Client: The target is primosomal replication protein N from Pseudomonadota: MNCITLSGKLVERKALRYTPAGVAVSEGWLQHSSSQIESGVERLVEVEIAVVALGENARWLQAAPLGGAVKLTGFLAAKSRNSKAPVLHVNTLEFLEGNENGSILQEEG

The starting binder is: SGIEVQMDRESMREQLGRWSEALAESPGFQADVRFFRELMEQPGMTQEALNRQFAILLLDFLAHLMEEARRRAAEQQ

Modelled complex:
């Protein structure tokens, strides 16, 4: 099993392309920002990871607004034989709405 | 949160091998990889606990990659 769920913002996206077999491919970059607690100390984490989506998921990734929040689930692989840089291969994509200042959505805090 | 890992030990070993090669010249990251491999071998270590620790290691790996990329860009200017 090789499954990672990662939330972040889609900060960059290449133009939609197609494989010789006609399968749609969308490539982009996800910026993940979170606050992690390590030994009782809060630590800010901000990283970027390449993402790739095929077929129907490629069309969903293309529809996502740049800078928009998304939640991706997928598996990690190497970018290519010549590059060990990681790529998240998208299995599912959820658009996250209302990730603005949440005062309207939270009346009690 | 914002990150969850569901990965078996075999898949973790595969990722660790790739990450170790990608950052072969980063002693700090190599130490982190060695520590995680030891953690995997501890008696009583649950898969759930490993998943949480692997998420942290993944973020560390990505941070090191970004730092290395910035360093290379600076050297080319």
């Amino acid at each position: 099993m090789n499954c990672i769920t990662l939330s972040g913002k889609l900060v960059e996206r290449k133009a939609l392309r197609y494989t010789p077999a006609g399968v749609a491919v969308s490539e982009g970059w996800l910026q993940h920002s979170s606050s992690q607690i390590e030994s009782g100390v809060e630590r800010l984490v901000e990283v970027e990871i390449a993402v790739v989506a095929l077929g129907e998921n490629a069309r969903w990734l293309q529809a996502a607004p740049l800078g928009g929040a998304v939640k991706l689930t997928g598996f990690l692989a190497a970018k290519s034989r010549n590059s060990k840089a990681p790529v998240l291969h998208v299995n599912t994509l959820e658009f996250l709405e209302g990730n603005e200042n949440g005062s309207i959505l939270q009346e009690e805090g | 949160s914002g990150i969850e890992v569901q990965m078996d030990r075999e898949s973790m070993r595969e990722q660790l091998g790739r990450w170790s090669e990608a950052l072969a010249e980063s002693p700090g990251f190599q130490a982190d990889v060695r520590f995680f491999r030891e953690l995997m071998e501890q008696p009583g270590m649950t898969q759930e606990a490993l998943n949480r620790q692997f998420a942290i290691l993944l973020l560390d790996f990505l941070a090191h990659l970004m730092e290395e990329a910035r360093r290379r860009a600076a050297e080319q200017q």

Consultant: All the structures and binding outcomes here are computed, and none has been measured.

Client: The first candidate combines p.Glu4Asn and p.Met66Pro. Binder Glu4 pairs backbones with target Thr5, and Met66, in the third helix, packs against target Val47. Is it predicted to bind better or worse?

Consultant: Far worse, by prediction. Asn4 keeps the backbone hydrogen bond, but Pro66 has no lasting contact. Proline disrupts helices, making it the likelier cause, though this pair cannot establish that.

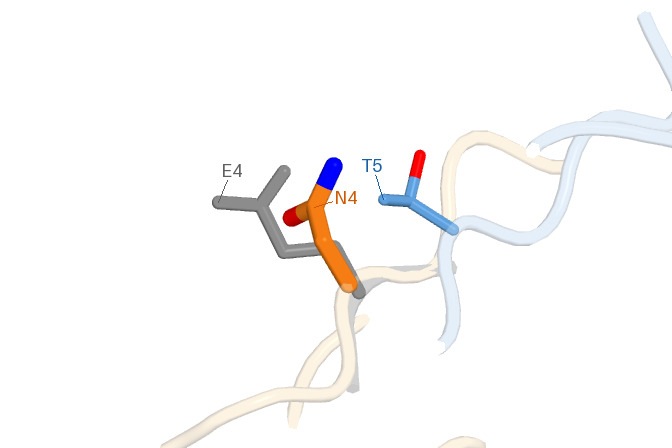
The p.Glu4Asn swap beside target Thr5, with the old side chain gray, the new one orange and target residues blue. These views use one predicted model apiece and draw its polar contacts as dashes; the text counts only contacts that most of the models share.

Client: Loop residue Gly2 pairs backbones with target Ser7, and third-helix Leu59 lies against target Gln36 and Val45. Does the variant with p.Gly2Ala and p.Leu59Arg show enhanced computed affinity?

Consultant: No, predicted affinity is greatly diminished. The binder docks differently, and neither new residue holds a contact. Lost glycine flexibility or a charge replacing a hydrophobic contact could be responsible.

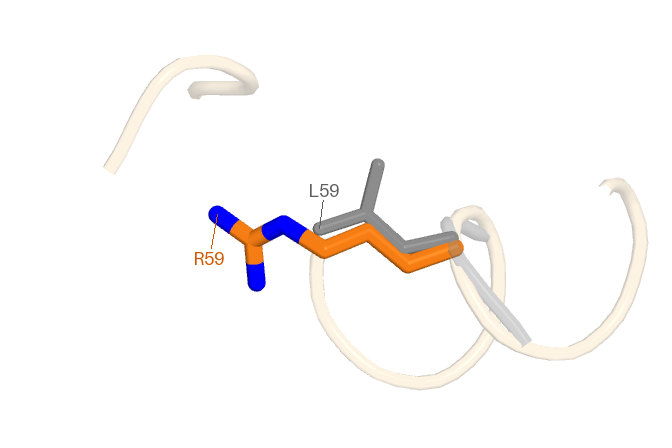
The p.Leu59Arg swap, with the old binder laid onto the new pose and no target residue close enough to draw.

Client: Asp8, just after the binder's strand, packs against target Met1 and hydrogen-bonds to its backbone. Would p.Asp8His be expected to tighten or loosen the grip?

Consultant: Loosen it greatly, the predictions say. His8 keeps no hold on the target and the pose changes. Aspartate's small, negative side chain probably suits the start of the target chain in a way a ring cannot.

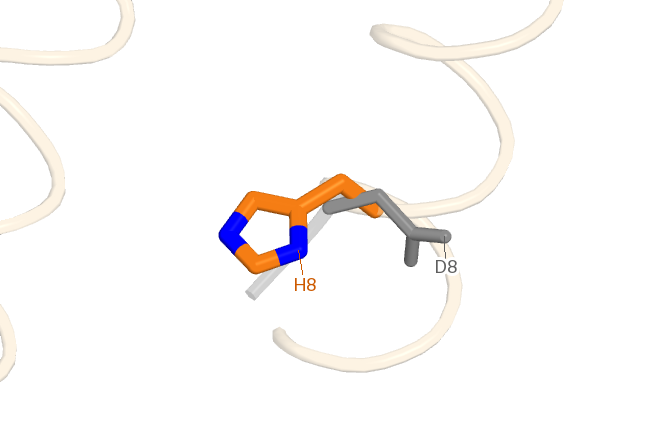
The p.Asp8His swap, with the old binder laid onto the new pose and no target residue within drawing range.

Client: Third-helix Leu62 rests on target Val47 and Ile49. Is this predicted to be a worse binder after p.Leu62Asp?

Consultant: Yes, it is predicted to bind far worse, and no reliable docking emerges. Burying a charge against hydrophobic side chains is presumably too costly.

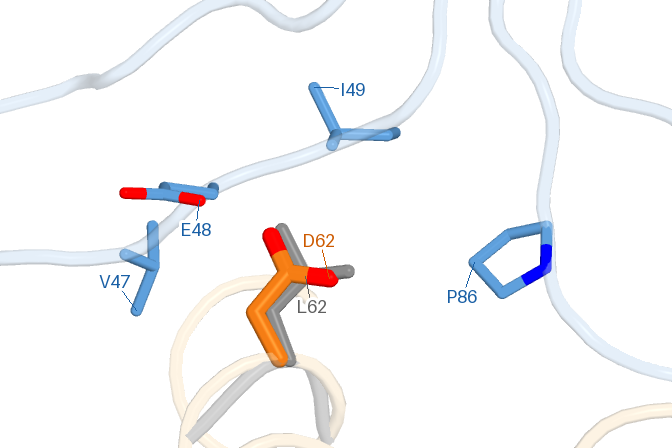
The p.Leu62Asp variant laid onto the earlier pose, near target Val47, Glu48, Ile49 and Pro86.

Client: So if I introduce p.Met66Gln, where methionine meets target Val47, does modelled binding go down?

Consultant: No, predicted binding goes up. Gln66 still touches Val47, and also packs against target Glu48 and hydrogen-bonds to its backbone. Glutamine suits a helix and has similar reach, with an amide that can apparently use the edge of the target's strand. This becomes the template, the design that further swaps build on.

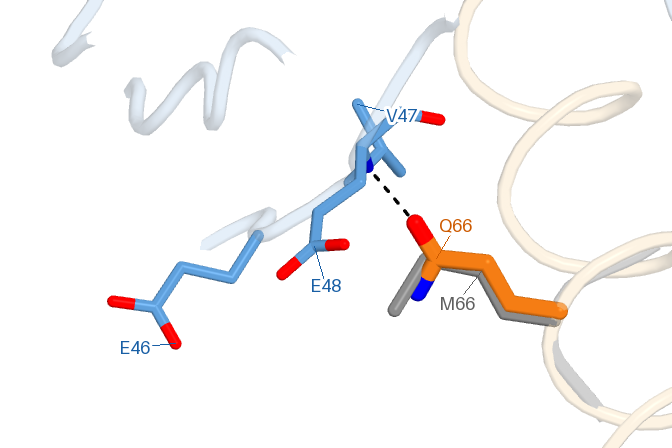
The p.Met66Gln swap beside target Glu46, Val47 and Glu48.

Client: Arg18, in the first helix, only grazes target Ala77 and Ala78. Would the binder be expected to do better or worse after p.Arg18Leu?

Consultant: Better, as modelled. Leu18 packs against target Lys84. Leucine may suit lysine's hydrocarbon stem, and removing a positive charge nearby could also help. The template now carries Gln66 and Leu18.

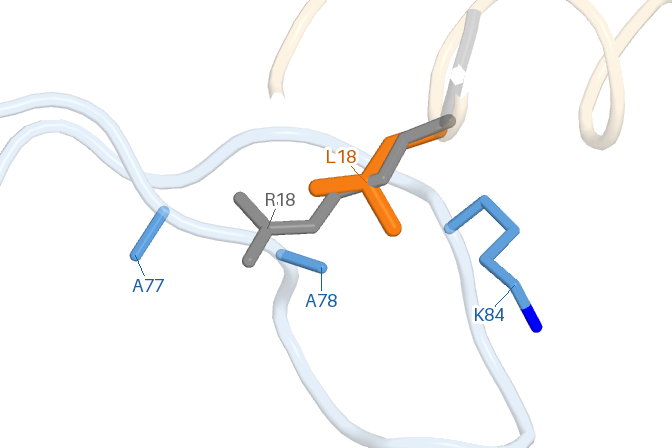
The p.Arg18Leu swap with target Ala77, Ala78 and Lys84.

Client: Does p.Asp8Val, at the residue hydrogen-bonded to target Met1, enhance predicted affinity over the template?

Consultant: No, computed affinity falls sharply, with no dependable pose. Valine is compact but has no side-chain hydrogen bonding, suggesting that small size alone is insufficient.

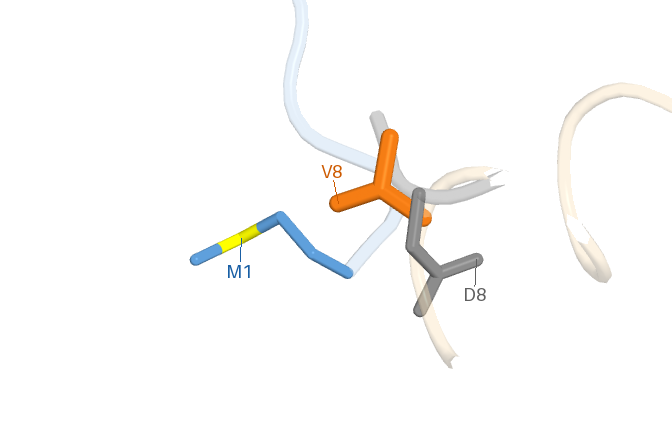
The p.Asp8Val variant laid onto the earlier pose, beside target Met1.

Client: In the template, Leu62 touches target Val47, Ile49 and Pro86. Would p.Leu62Met tighten or loosen the modelled grip?

Consultant: It is expected to loosen it greatly. Met62 reaches the same residues, but binder Leu18 loses target Lys84 and binder Leu59 loses target Gln36. Leucine's branched shape may seat the helices in a way flexible methionine does not.

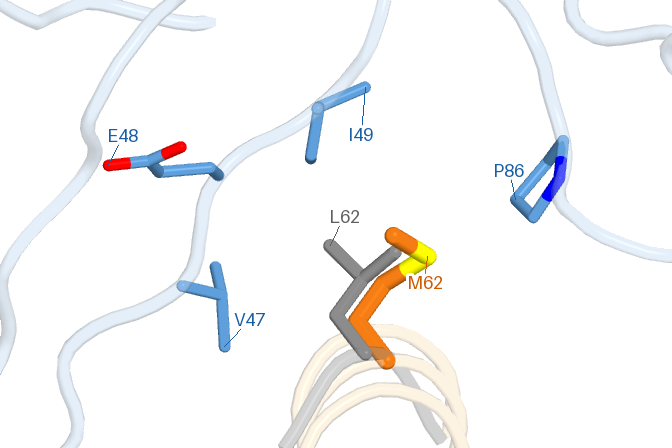
The p.Leu62Met swap among target Val47, Glu48, Ile49 and Pro86.

Client: Binder Ser1 just brushes target His32 and Ser34, while Ile3, in the strand, packs against target Leu6. Is the binder expected to be worse after p.Ser1Leu and p.Ile3His?

Consultant: Yes, much worse in the predictions, which find no convincing placement. Losing a hydrophobic, strand-favoring isoleucine is a plausible cause, but the swaps are not separated.

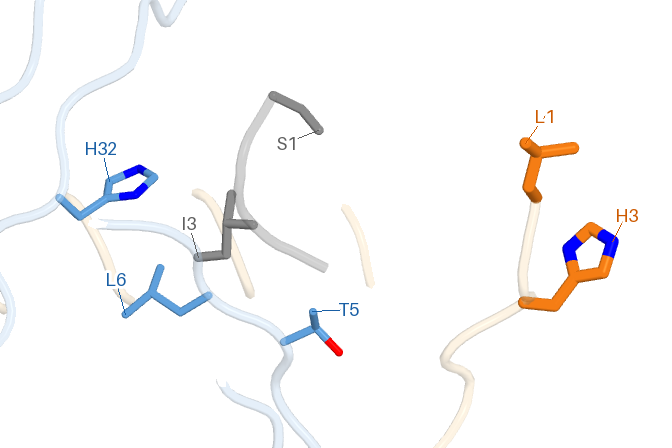
The p.Ile3His and p.Ser1Leu variant laid onto the earlier pose, near target Thr5, Leu6 and His32.

Client: Val5, also in the strand, sits against target Ile4. If I introduce p.Val5Met, does computed binding go down?

Consultant: Yes, predicted binding drops steeply. The binder takes another pose, where Met5 has no consistent partner. Short, branched valine probably both supports the strand and fits the available space.

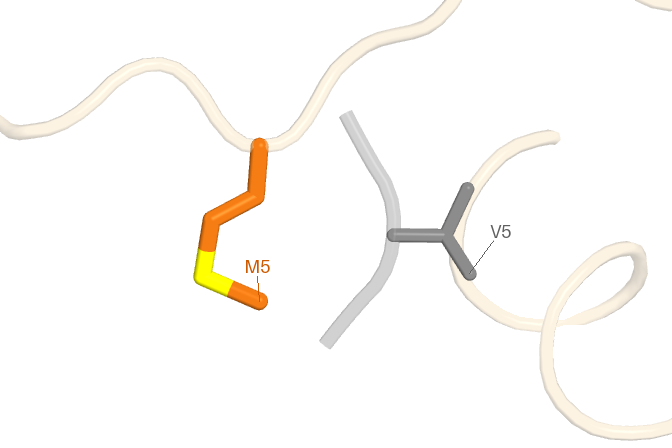
The p.Val5Met swap, with the old binder laid onto the new pose and no target residue near enough to show.

Client: Is it predicted to bind better or worse with p.Ser1Arg and p.Phe61Tyr? Ser1 skims target His32 and Ser34, and third-helix Phe61 lies on target Pro86.

Consultant: Worse, according to the prediction. Arg1 only brushes the same residues and target Gln36, Tyr61 stays on Pro86, and binder Leu59 loses target His32. These contacts do not clearly explain the decline or implicate either swap.

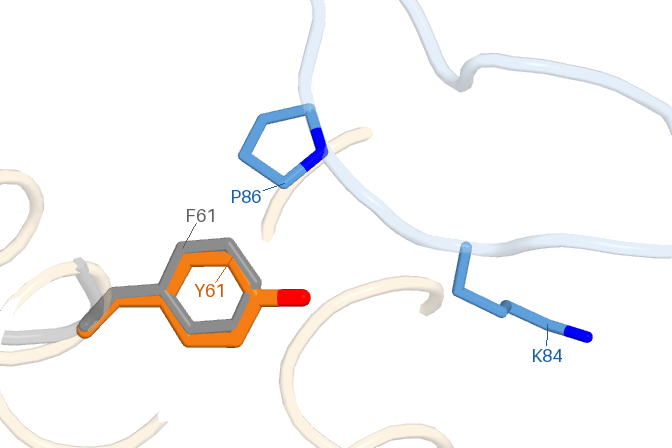
The p.Phe61Tyr swap beside target Lys84 and Pro86.

Client: Asp8 holds target Met1, and first-helix Ala22 touches target Lys84. Do p.Asp8Tyr and p.Ala22Leu together enhance predicted affinity?

Consultant: No, modelled affinity is much diminished. The pose shifts, neither new residue keeps a contact, and binder Leu58 and Leu59 lose target Leu76 and His32, respectively. The other Asp8 swaps make Tyr8 suspect, while Leu22's own effect is unknown.

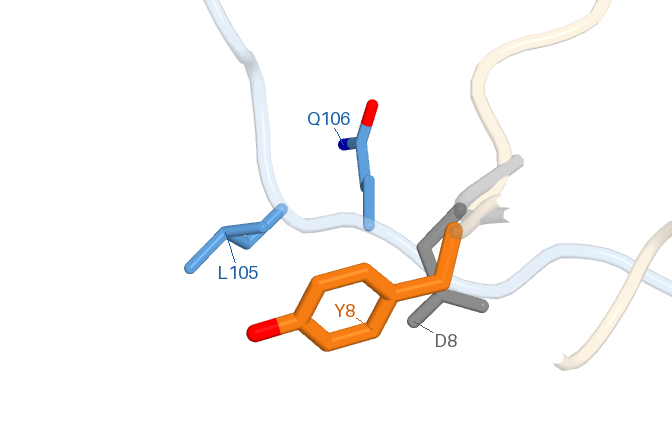
The p.Asp8Tyr swap, with the old binder laid onto the new pose, near target Leu105 and Gln106.

Client: Would p.Leu62Ala, at the contact with target Val47, Ile49 and Pro86, be expected to tighten or loosen the grip?

Consultant: Loosen it greatly, by computation. Ala62 reaches only Val47. Binder Met7 and Leu65 lose target Ile4 and Pro86, respectively, and new contacts with target His32 and Glu38 elsewhere do not compensate. Alanine likely leaves the patch underfilled, so size seems to matter alongside shape and hydrophobicity.

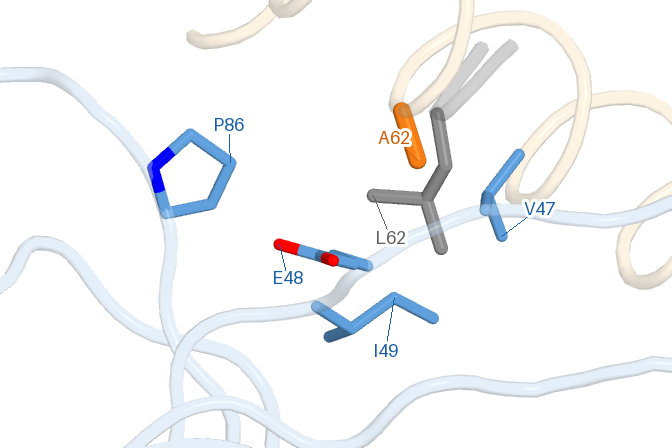
The p.Leu62Ala swap facing target Val47, Glu48, Ile49 and Pro86.

Client: Strand residue Gln6 pairs backbones with target Cys3, and third-helix Leu58 covers target Ile4 and Leu76. Is the binder predicted to be worse after p.Gln6Asn and p.Leu58Gln?

Consultant: Yes, it is expected to bind far worse, with no trustworthy pose. Gln58 puts a polar group at a hydrophobic contact, and asparagine is a poorer strand former, so either could contribute.

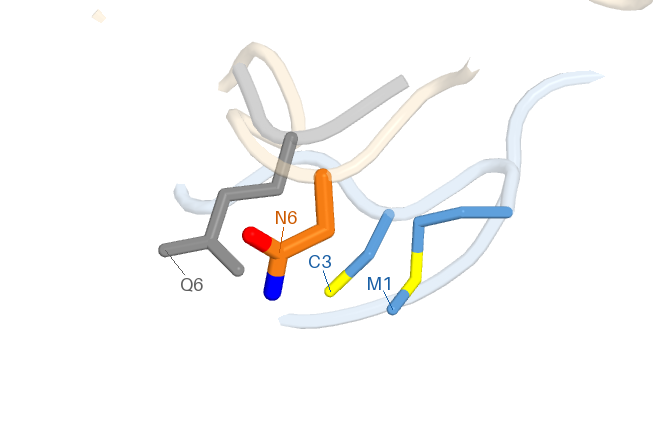
The p.Gln6Asn variant laid onto the earlier pose, beside target Met1 and Cys3.

Client: First-helix Gln15 touches target Leu76 and hydrogen-bonds to its backbone, while third-helix Asp60 has no regular partner on the target. If I introduce p.Gln15Phe and p.Asp60Arg, does modelled binding go down?

Consultant: No, it is predicted to rise. Phe15 packs against target Leu76 and Ala77, and Arg60 forms a salt bridge with target Glu38. Binder Met7 moves from target Ile4 to Leu76 and binder Leu65 gains target Ala85, while binder Ser11 and Glu21 lose their hydrogen bond to target Met1 and packing on Lys84, respectively. Broader hydrophobic coverage and complementary charge could both help, so neither swap gets sole credit. Both join the template.

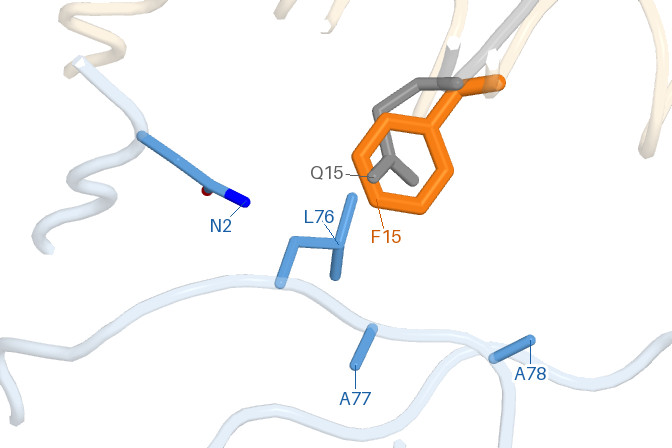
The p.Gln15Phe swap with target Asn2, Leu76, Ala77 and Ala78.

Client: Is it expected to bind better or worse after p.Glu4Asn alone, where the backbone pairs with target Thr5?

Consultant: Neither, predicted binding is similar, and the template keeps Glu4. The hydrogen bond persists, probably because it needs only the backbone. This points toward Pro66 as the problem in the first candidate, although the template has since changed.

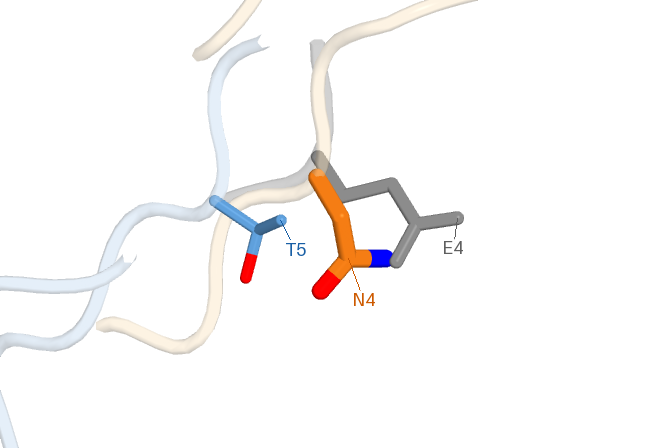
The p.Glu4Asn swap next to target Thr5.

Client: Which design is best overall?

Consultant: The template carrying p.Gln15Phe, p.Arg18Leu, p.Asp60Arg and p.Met66Gln, which has a confidently modelled interface and is predicted to bind far better than the start. Its sequence is: SGIEVQMDRESMREFLGLWSEALAESPGFQADVRFFRELMEQPGMTQEALNRQFAILLLRFLAHLQEEARRRAAEQQ

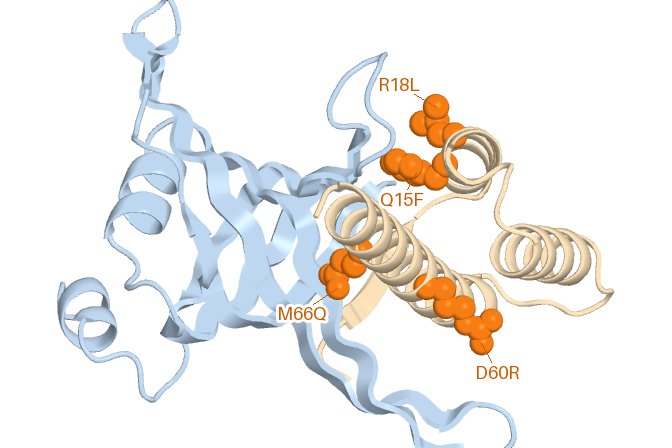
The whole final complex, with the target pale blue, the binder pale orange and side chains that differ from the start as orange spheres.

Client: What does this target want from a binder?

Consultant: The predictions favor a strand paired with the target's first residues, through binder Gly2, Glu4 and Gln6, with branched Ile3 and Val5 against target Leu6 and Ile4. Position 4 tolerates asparagine, but Asp8 at target Met1 outperforms every replacement tried.

On the helices, they favor Leu62 against target Val47, Ile49 and Pro86, flanked by hydrophobic Leu58, Leu59, Phe61 and Leu65. Glutamine at 66 adds hydrogen bonding to the target's backbone. Leucine is preferred to arginine at 18, although its contact with target Lys84 does not persist in the final model. Phe15 over target Leu76 and Arg60 opposite target Glu38 are favored as a pair.

The predictions argue against replacing Asp8, lengthening Val5, or making Leu62 charged, smaller or more flexible. Less certainly, since those swaps come in pairs, they discourage proline at 66 and polar or charged residues at 3, 58 and 59.